Reading an antibody interface one substitution at a time: a DUF2634 domain-containing protein from Leptospira

The target, a DUF2634 domain-containing protein from Leptospira: MRGLLIRNNDTVRENGRLVVIDGIDYYKQRILIAIKTNFQENVYARNVGINWVQIFSEKVSQDRILSELRKVILKDSETVAVTSLEIVEFNRDNRKLSVKFKLISIYGNLTLIEDL

The starting antibody Fv and first parent, with H: for the heavy chain and L: for the light, each numbered straight along its sequence: VH: EVQLQESGAELMKPGASVKISCKATGYNITDNQMEWIKQRPGHSLEWIGEIDPYYGETYYNEKVKGKVTFTADASSNTAYMQLSSLTSEDSAVYYCARWNSVLDYWGQGTTLTVSS VL: DIELTQSPATLSVTPGDSVSLSCRASQSYSDNLHWYQQKSHESPRLLIKYDNELASGIPSRFSGSGSGTDFTLSINSVETEDFGVYFCQQYPKFISTFGGGTKLDIK

In silico complex, binder last:
């Protein structure tokens, strides 16, 4: 698949032209957008996964967070495997959540560490 | 301490149905997917499928489609597997196991014997 | 279709021997090969996760190695409590696959 490069919720231009990405780069962007969108839009249990507001209030376990991330990533048709998911930082005082993802796509392997 | 306690051994006739339970203590079953594994005497481990008890979402091995149904009851913290139309090929030990990126806790196994 | 081929099917050893158990995958999944131990009349327990990481509480005489499609579980100086069956596993998407197992027997 191919699409536009997105940064800071906006398209990117080089020399006045929209930047197009494809393959593993577009896959990576698509996965990160899907994860962040899922977490930002989670206000109703029936329609979406976890309640993002509750993650830092101890009502949502770290195991449930990893279960939700696995499901979001596996919904993408170009995901072959989610080989590991680890929370590398979780701080309720700072509202910090960092996760390490090891993924296999049809384009190759990815290792990502992201603040969510 | 996380523990998975399965229901006791079953002796069944061909054509019957059976429901095996897996009661969790030490964690909330809605935090993790639950996996079900079959082991016939002298054979390897065979994955049957999984349930996400938070949503009631299920995934089944194609080989068991139509034979197996997973359910879960959050109020009793118990997952269930129902096997229908039993044959001698269903004689095995059945395990539940908790998914936490790997299968970290296993039930003690439920021995099912199907004989005429 | 994922297939995991374990060899040998049975390995007979004397306590104190060092051994290697093989698992060959039909497809390569980095960091997705796990090992389980099943003693007689017990449920499986996790030994090695993500190709080579020891699970909690597992003695350091166990180690995992390999990459791509070829993986090895090594036991340095086998103890009497180590006899049993060893299974490898992969779970790429919503499908988990186990190898056929290697039985570690006393000679």

All structures and binding outcomes here are model predictions, not measurements, and experiments might show something different.

The first substitution was H:Ser101 to Asn, in CDR-H3. In the parent, Ser101 came only marginally close to target Leu85. H:Ser101 to Asn / the target: predicted favorable. The variant became the new parent. Asn101 packed against target Ser84, and its side chain hydrogen-bonded to the backbone of Leu85. The likely reason is that the longer, polar amide reached a strand that serine could not. Several light-chain contacts also shifted, so the gain may not have been wholly local.

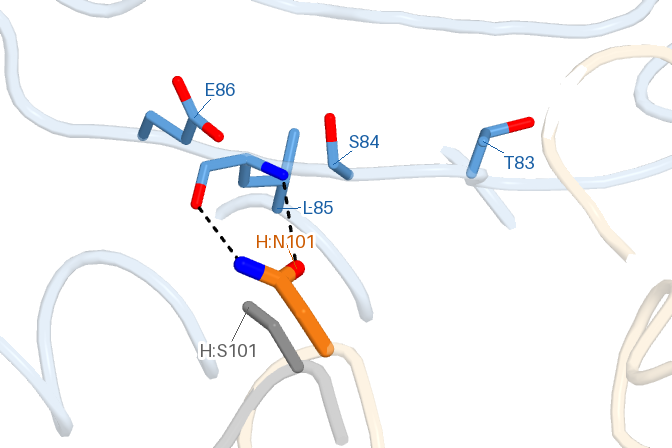
Close-up of H:Ser101 to Asn, with the old side chain gray, the new one orange and target residues Thr83, Ser84, Leu85 and Glu86 blue. Dashes in these pictures mark polar contacts in a single prediction; the description keeps to bonds found in a majority of the models.

Next came H:Asn100 to Ser, one position earlier in CDR-H3. Asn100 had made only slight contact with target Asp63. Predicted affinity for the target after H:Asn100 to Ser: about unchanged. The parent stayed. Ser100 hydrogen-bonded to Asp63, but H:Asp31 lost its hydrogen bonds to target Ser61 and Ser67, and H:Glu50 lost its salt bridge with target Arg70. The new polar contact was plausibly offset by those losses.

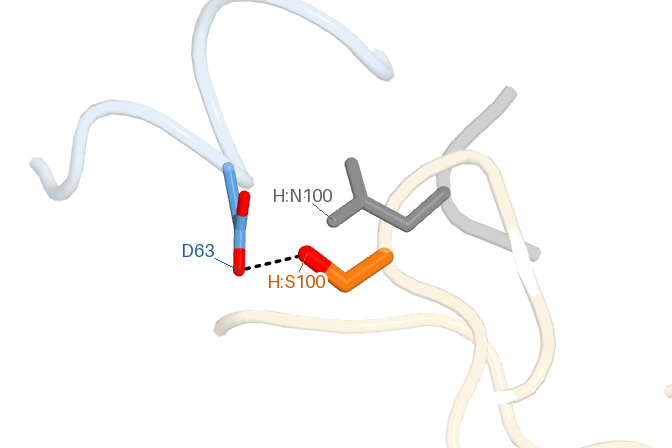
Close-up of H:Asn100 to Ser, with target residue Asp63.

H:Asn101 to Val then revisited the residue that had packed on target Ser84 and hydrogen-bonded to the backbone of Leu85. Record for H:Asn101 to Val. Predicted outcome: loss of affinity. The parent stayed. Val101 merely approached Leu85, and the packing on Ser84 was gone. Valine's side chain cannot form hydrogen bonds, which probably explains the loss and agrees with what asparagine had brought here.

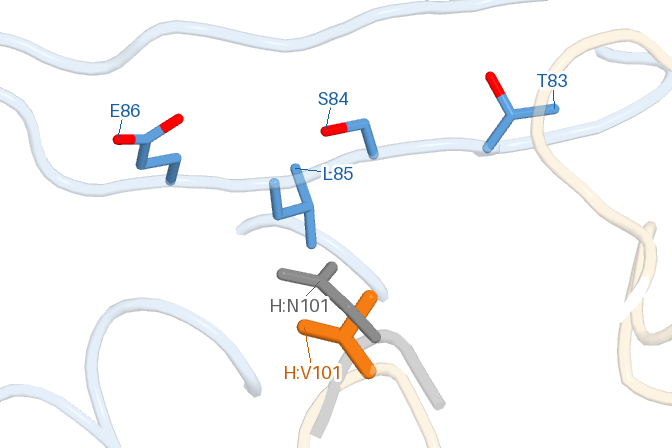
Close-up of H:Asn101 to Val, with target residues Thr83, Ser84, Leu85 and Glu86.

H:Asp52 to Gly was made in CDR-H2, where Asp52 formed a salt bridge with target Arg64. The modelled interface with the target after H:Asp52 to Gly was plausibly far less stable. The parent stayed. The model did not place this variant on the target with confidence, so no new contacts could be read. Glycine has neither charge nor side chain, and the likely cost was the acidic partner for a basic patch.

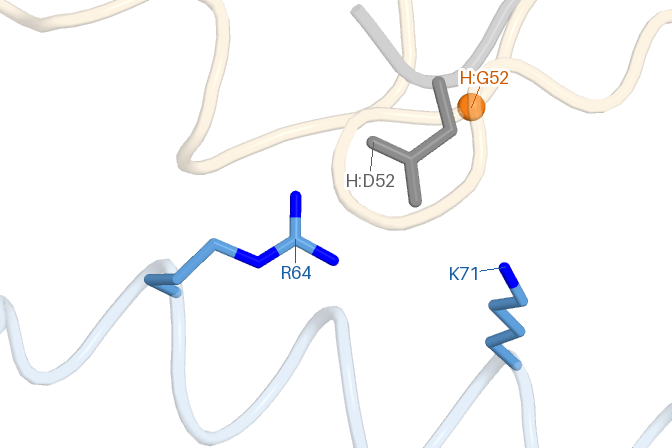
Close-up of H:Asp52 to Gly, the variant laid onto the earlier design's pose, with target residues Arg64 and Lys71.

H:Tyr54 to Ile was also in CDR-H2. Tyr54 packed against target Arg64. Benchmarked against the parent, the H:Tyr54 to Ile variant was predicted to rank lower for binding. The parent stayed. Ile54 touched more of the target, packing on Val48, Ile50 and Arg64, so the number of neighbors did not explain the result. A reasonable inference is that an aromatic ring suited Arg64 better than an aliphatic side chain.

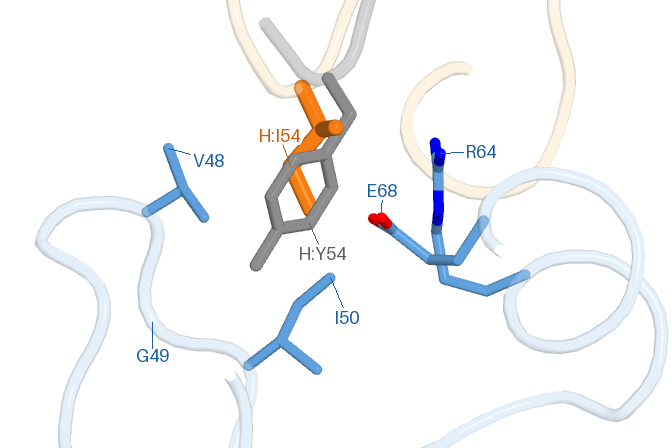
Close-up of H:Tyr54 to Ile, with target residues Val48, Gly49, Ile50, Arg64 and Glu68.

H:Gln33 to Glu changed a CDR-H1 residue facing the target's helix. The side chain of Gln33 hydrogen-bonded to the backbone of target Ser67 and to Arg70, and it packed on Ser67. H:Gln33 to Glu was predicted to make binding weaker. The parent stayed. Glu33 kept a hydrogen bond to Ser67 but lost its contact with Arg70. H:Glu50 also lost its salt bridge with Arg70, and H:Asn101 its packing on Ser84. The neutral amide probably served both helix partners better than the acid did.

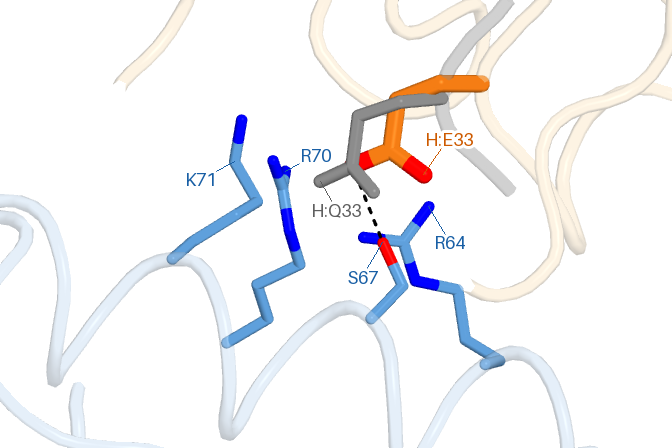
Close-up of H:Gln33 to Glu, with target residues Arg64, Ser67, Arg70 and Lys71.

Two light-chain substitutions were made together: L:Tyr29 to Glu in CDR-L1 and L:Tyr91 to Trp in CDR-L3. Tyr29 packed on target Val80 and Ile104, while Tyr91 hydrogen-bonded to Arg70. L:Tyr29 to Glu with L:Tyr91 to Trp / the target: predicted strongly unfavorable. The parent stayed. Glu29 packed only on Ile104, and Trp91 made just slight contact with Arg70 and Ala81. A charged residue beside Val80 and Ile104 was a likely problem, but the pair could not be separated.

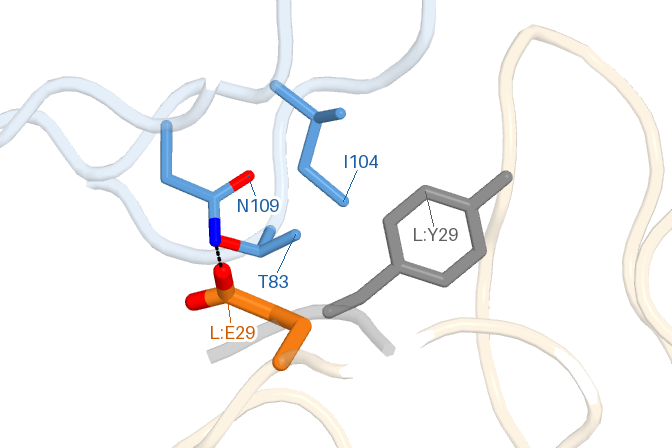
Close-up of L:Tyr29 to Glu, the old binder laid onto the new pose, with target residues Thr83, Ile104 and Asn109.

H:Trp99 to Leu replaced a large aromatic residue in CDR-H3 that packed on target Arg70. Predicted affinity for the target after H:Trp99 to Leu: about unchanged. The parent stayed. Leu99 also packed on Arg70, though the hydrogen bond from H:Asn32 to target Asp63 disappeared. Hydrophobic bulk, rather than a ring, may have been enough at this position.

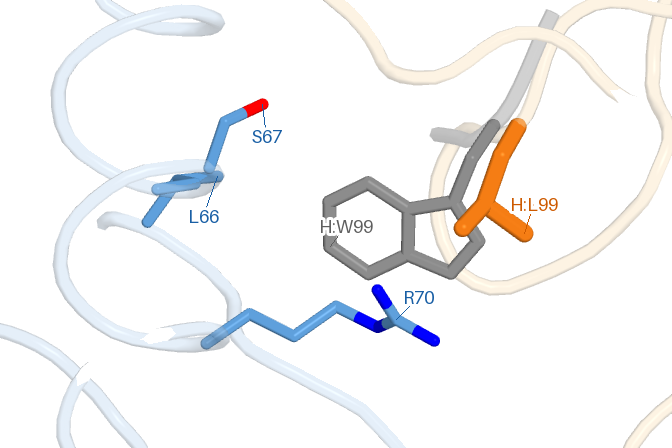
Close-up of H:Trp99 to Leu, with target residues Leu66, Ser67 and Arg70.

L:Lys93 to Arg exchanged one basic residue for another in CDR-L3. The side chain of Lys93 hydrogen-bonded to the backbones of target Leu74 and Asp76 and packed on Leu74, while its own backbone paired with that of Val80. Record for L:Lys93 to Arg. Predicted outcome: little or no change in affinity. The parent stayed. Arg93 kept the backbone pairing, packed on Leu74, Thr79 and Val80, and hydrogen-bonded to the backbone of Thr79. Both are long, positively charged side chains, which plausibly made them interchangeable.

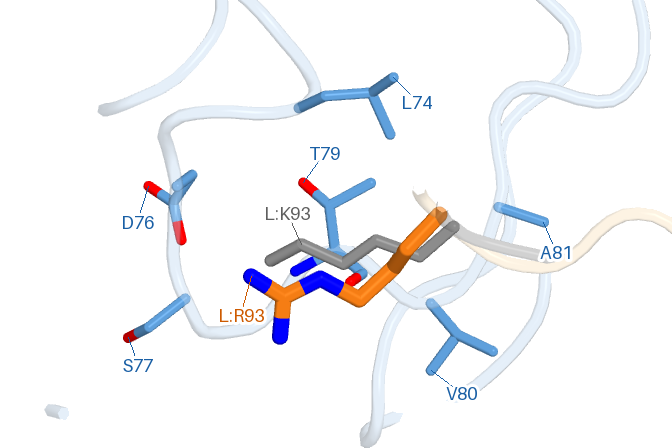
Close-up of L:Lys93 to Arg, with target residues Leu74, Asp76, Ser77, Thr79, Val80 and Ala81.

H:Asp31 to Asn came next, in CDR-H1. Asp31 hydrogen-bonded to target Ser61 through its side chain, and its backbone bonded to Arg64 and Ser67. The modelled interface with the target after H:Asp31 to Asn was plausibly less stable. The parent stayed. Asn31 kept all three bonds, and the only shifts were small ones in the light chain, so the contacts did not explain the result. Losing a negative charge near Arg64 is one possible reason.

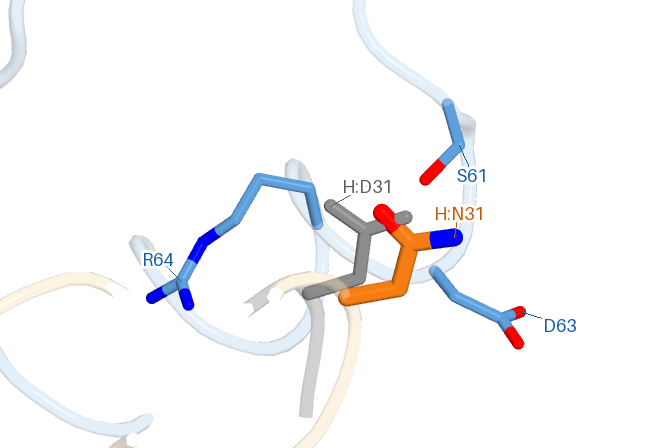
Close-up of H:Asp31 to Asn, with target residues Ser61, Asp63 and Arg64.

H:Tyr54 to Trp returned to the CDR-H2 tyrosine that packed on target Arg64. Benchmarked against the parent, the H:Tyr54 to Trp variant was predicted to rank about equally for binding. The parent stayed. Trp54 packed on Arg64 and also on Ile50. Together with the isoleucine result, this suggests that an aromatic side chain was useful here, while extra size added little.

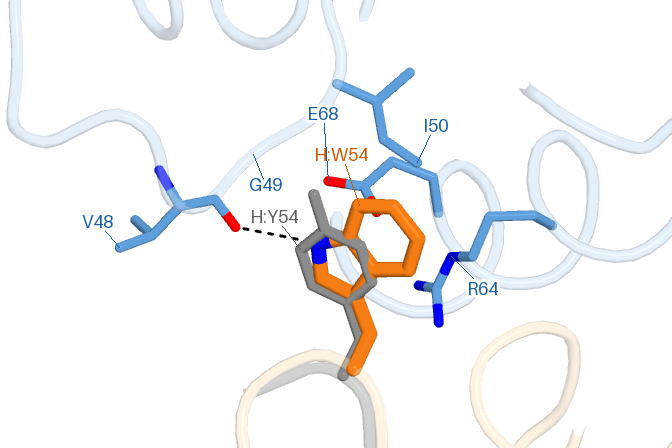
Close-up of H:Tyr54 to Trp, with target residues Val48, Gly49, Ile50, Arg64 and Glu68.

A second pair joined H:Tyr54 to Ile with L:Asp31 to Val. Tyr54 packed on target Arg64, and L:Asp31, in CDR-L1, formed a salt bridge with Lys102. H:Tyr54 to Ile with L:Asp31 to Val was predicted to make binding much weaker. The parent stayed. The model gave no trustworthy placement, so no contacts could be compared. Isoleucine alone had cost less against this same parent, so valine seemed to add harm in its company, for reasons the model left unclear.

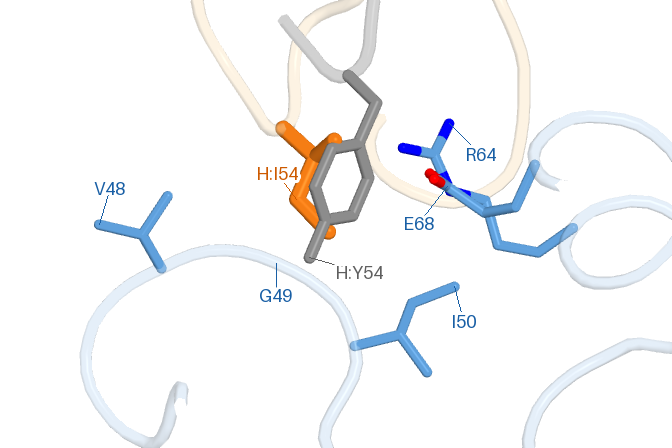
Close-up of H:Tyr54 to Ile, with target residues Val48, Gly49, Ile50, Arg64 and Glu68.

L:Phe94 to Tyr added a hydroxyl group to a CDR-L3 ring that packed on target Leu74. L:Phe94 to Tyr / the target: predicted favorable. The variant became the new parent. Tyr94 still packed on Leu74, and no new contact accounted for the gain. The more polar ring may have suited the edge of the interface, but that is only a guess.

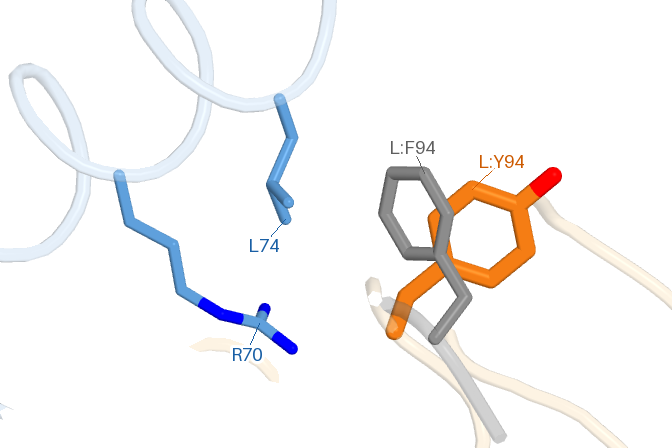
Close-up of L:Phe94 to Tyr, with target residues Arg70 and Leu74.

H:Asn32 to Met altered a CDR-H1 residue that both hydrogen-bonded to target Asp63 and packed on it. Predicted affinity for the target after H:Asn32 to Met: strongly reduced. The parent stayed. Met32 kept only the packing. Nearby, H:Asp31 lost its backbone pairing with Arg64, and H:Gln33 lost its contacts with Ser67. A hydrophobic side chain was probably a poor match for an acid. The missing Asp63 bond was unlikely to be the whole story, since the H:Trp99 to Leu variant had lost it without clear cost.

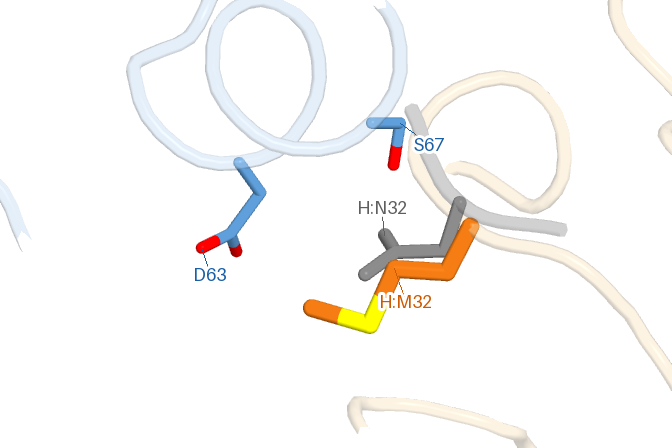
Close-up of H:Asn32 to Met, with target residues Asp63 and Ser67.

H:Tyr55 to Phe removed a single hydroxyl group in CDR-H2. Tyr55 packed on target Gly49, Glu68 and Lys71 and hydrogen-bonded to Glu68. Record for H:Tyr55 to Phe. Predicted outcome: large loss of affinity. The parent stayed. The variant had no reliable modelled pose. Phenylalanine keeps the ring but cannot make the side-chain hydrogen bond to Glu68, the likeliest source of the loss.

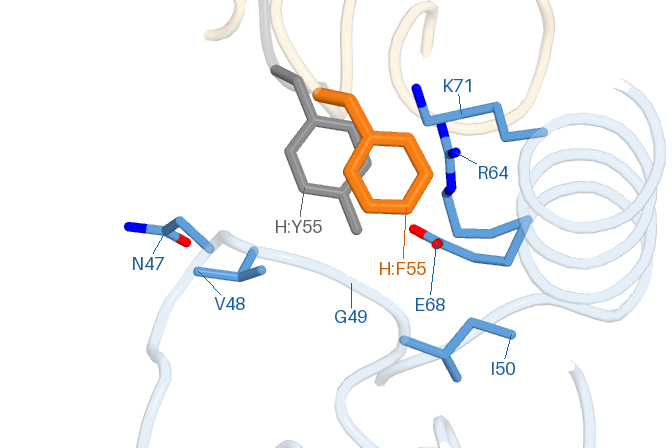
Close-up of H:Tyr55 to Phe, the variant laid onto the earlier design's pose, with target residues Asn47, Val48, Gly49, Ile50, Arg64, Glu68 and Lys71.

H:Thr30 to Asn was at the edge of CDR-H1, where the backbone of Thr30 hydrogen-bonded to target Arg64. The modelled interface with the target after H:Thr30 to Asn was plausibly about as stable as before. The parent stayed. Asn30 made the same backbone bond. Because neither side chain took part in it, the exchange probably had little to act on.

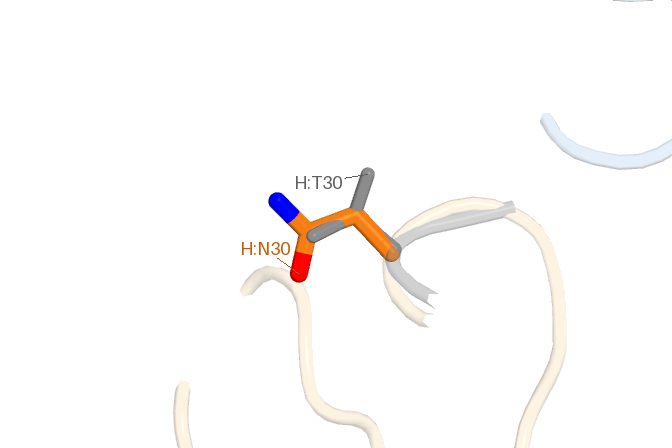
Close-up of H:Thr30 to Asn, with no target residue close enough to be drawn.

L:Asp31 to Phe replaced the CDR-L1 acid that formed a salt bridge with target Lys102. Benchmarked against the parent, the L:Asp31 to Phe variant was predicted to rank about equally for binding. The parent stayed. Phe31 lost the salt bridge and made only slight contact with Thr83. Elsewhere, H:Tyr55 gained a hydrogen bond to the backbone of Ile50, and L:Ser30 gained one to Asn109. These may have offset the lost charge pair.

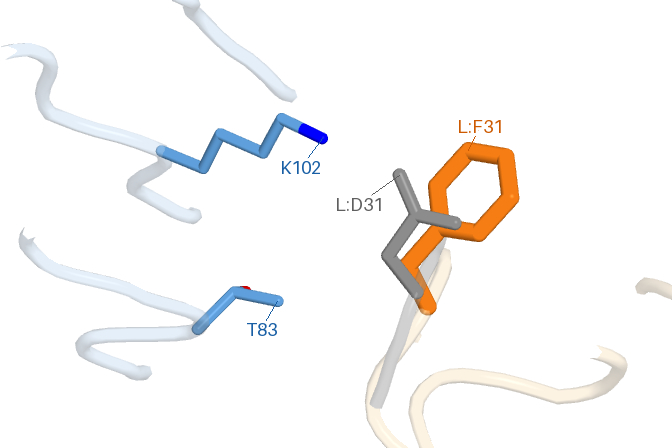
Close-up of L:Asp31 to Phe, with target residues Thr83 and Lys102.

The last variant combined L:Tyr91 to Gln and L:Pro92 to Ile in CDR-L3. Tyr91 made slight contact with target Arg70, and Pro92 with Val80 and Ala81. L:Tyr91 to Gln with L:Pro92 to Ile was predicted to make binding stronger. The variant became the new parent. Ile92 packed on Val80, while Gln91 still touched the target only lightly. L:Ser30 gained a hydrogen bond to Asn109 and L:Asn32 packed on Ile104, though L:Lys93 lost its packing on Leu74. Isoleucine's hydrophobic fit to Val80 may have helped, but the two substitutions were never tested apart.

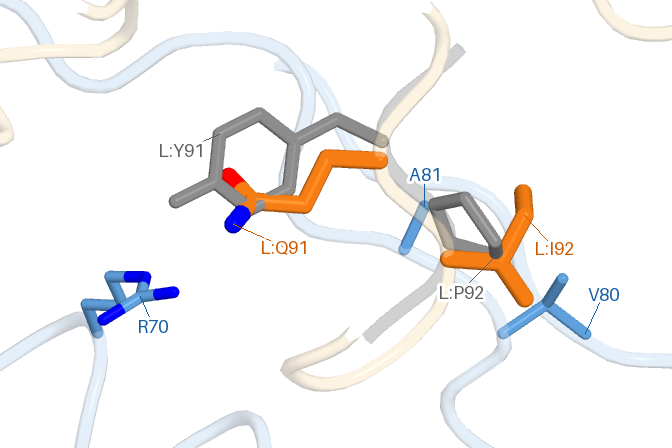
Close-up of L:Tyr91 to Gln and L:Pro92 to Ile, with target residues Arg70, Val80 and Ala81.

That variant was the overall best, predicted to bind far better than the starting design. It carried H:Ser101 to Asn, L:Phe94 to Tyr, L:Tyr91 to Gln and L:Pro92 to Ile: VH: EVQLQESGAELMKPGASVKISCKATGYNITDNQMEWIKQRPGHSLEWIGEIDPYYGETYYNEKVKGKVTFTADASSNTAYMQLSSLTSEDSAVYYCARWNNVLDYWGQGTTLTVSS VL: DIELTQSPATLSVTPGDSVSLSCRASQSYSDNLHWYQQKSHESPRLLIKYDNELASGIPSRFSGSGSGTDFTLSINSVETEDFGVYFCQQQIKYISTFGGGTKLDIK

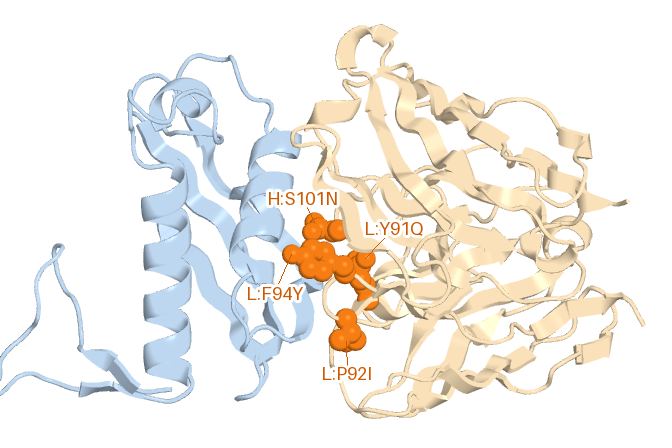
The whole final complex, with the target pale blue, the binder pale orange and the side chains that differ from the start shown as orange spheres.

For this target, the predictions favored a heavy chain that answered a polar, largely basic helix. An acid at H:52 faced Arg64, and glycine there was very costly. H:31 favored Asp over Asn, although the contacts did not show why. H:33 favored neutral Gln over Glu, so more negative charge was not always better. H:32 needed a polar side chain near Asp63, and Met should be avoided. H:55 needed Tyr with its hydroxyl, while H:54 accepted Tyr or Trp but not Ile. H:99 tolerated Trp or Leu. H:101 favored Asn, which could reach Ser84 and the backbone of Leu85, over Ser or Val.

The light chain faced target strands and the neighboring loop. L:93 accepted either long basic residue, and L:94 favored Tyr over Phe. Ile at L:92, beside Val80, came with a gain, but Gln at L:91 arrived with it, so the credit remains shared. Glu at L:29 is best avoided near Val80 and Ile104, with the caution that it was tested only alongside Trp at L:91. L:31 tolerated the loss of its acid when Phe replaced it, whereas Val appeared only beside a harmful heavy-chain substitution. The broad lesson the predictions favor is to match charge and hydrogen bonds along the helix, keep hydrophobic contacts at Val80, and judge each position by its own partners.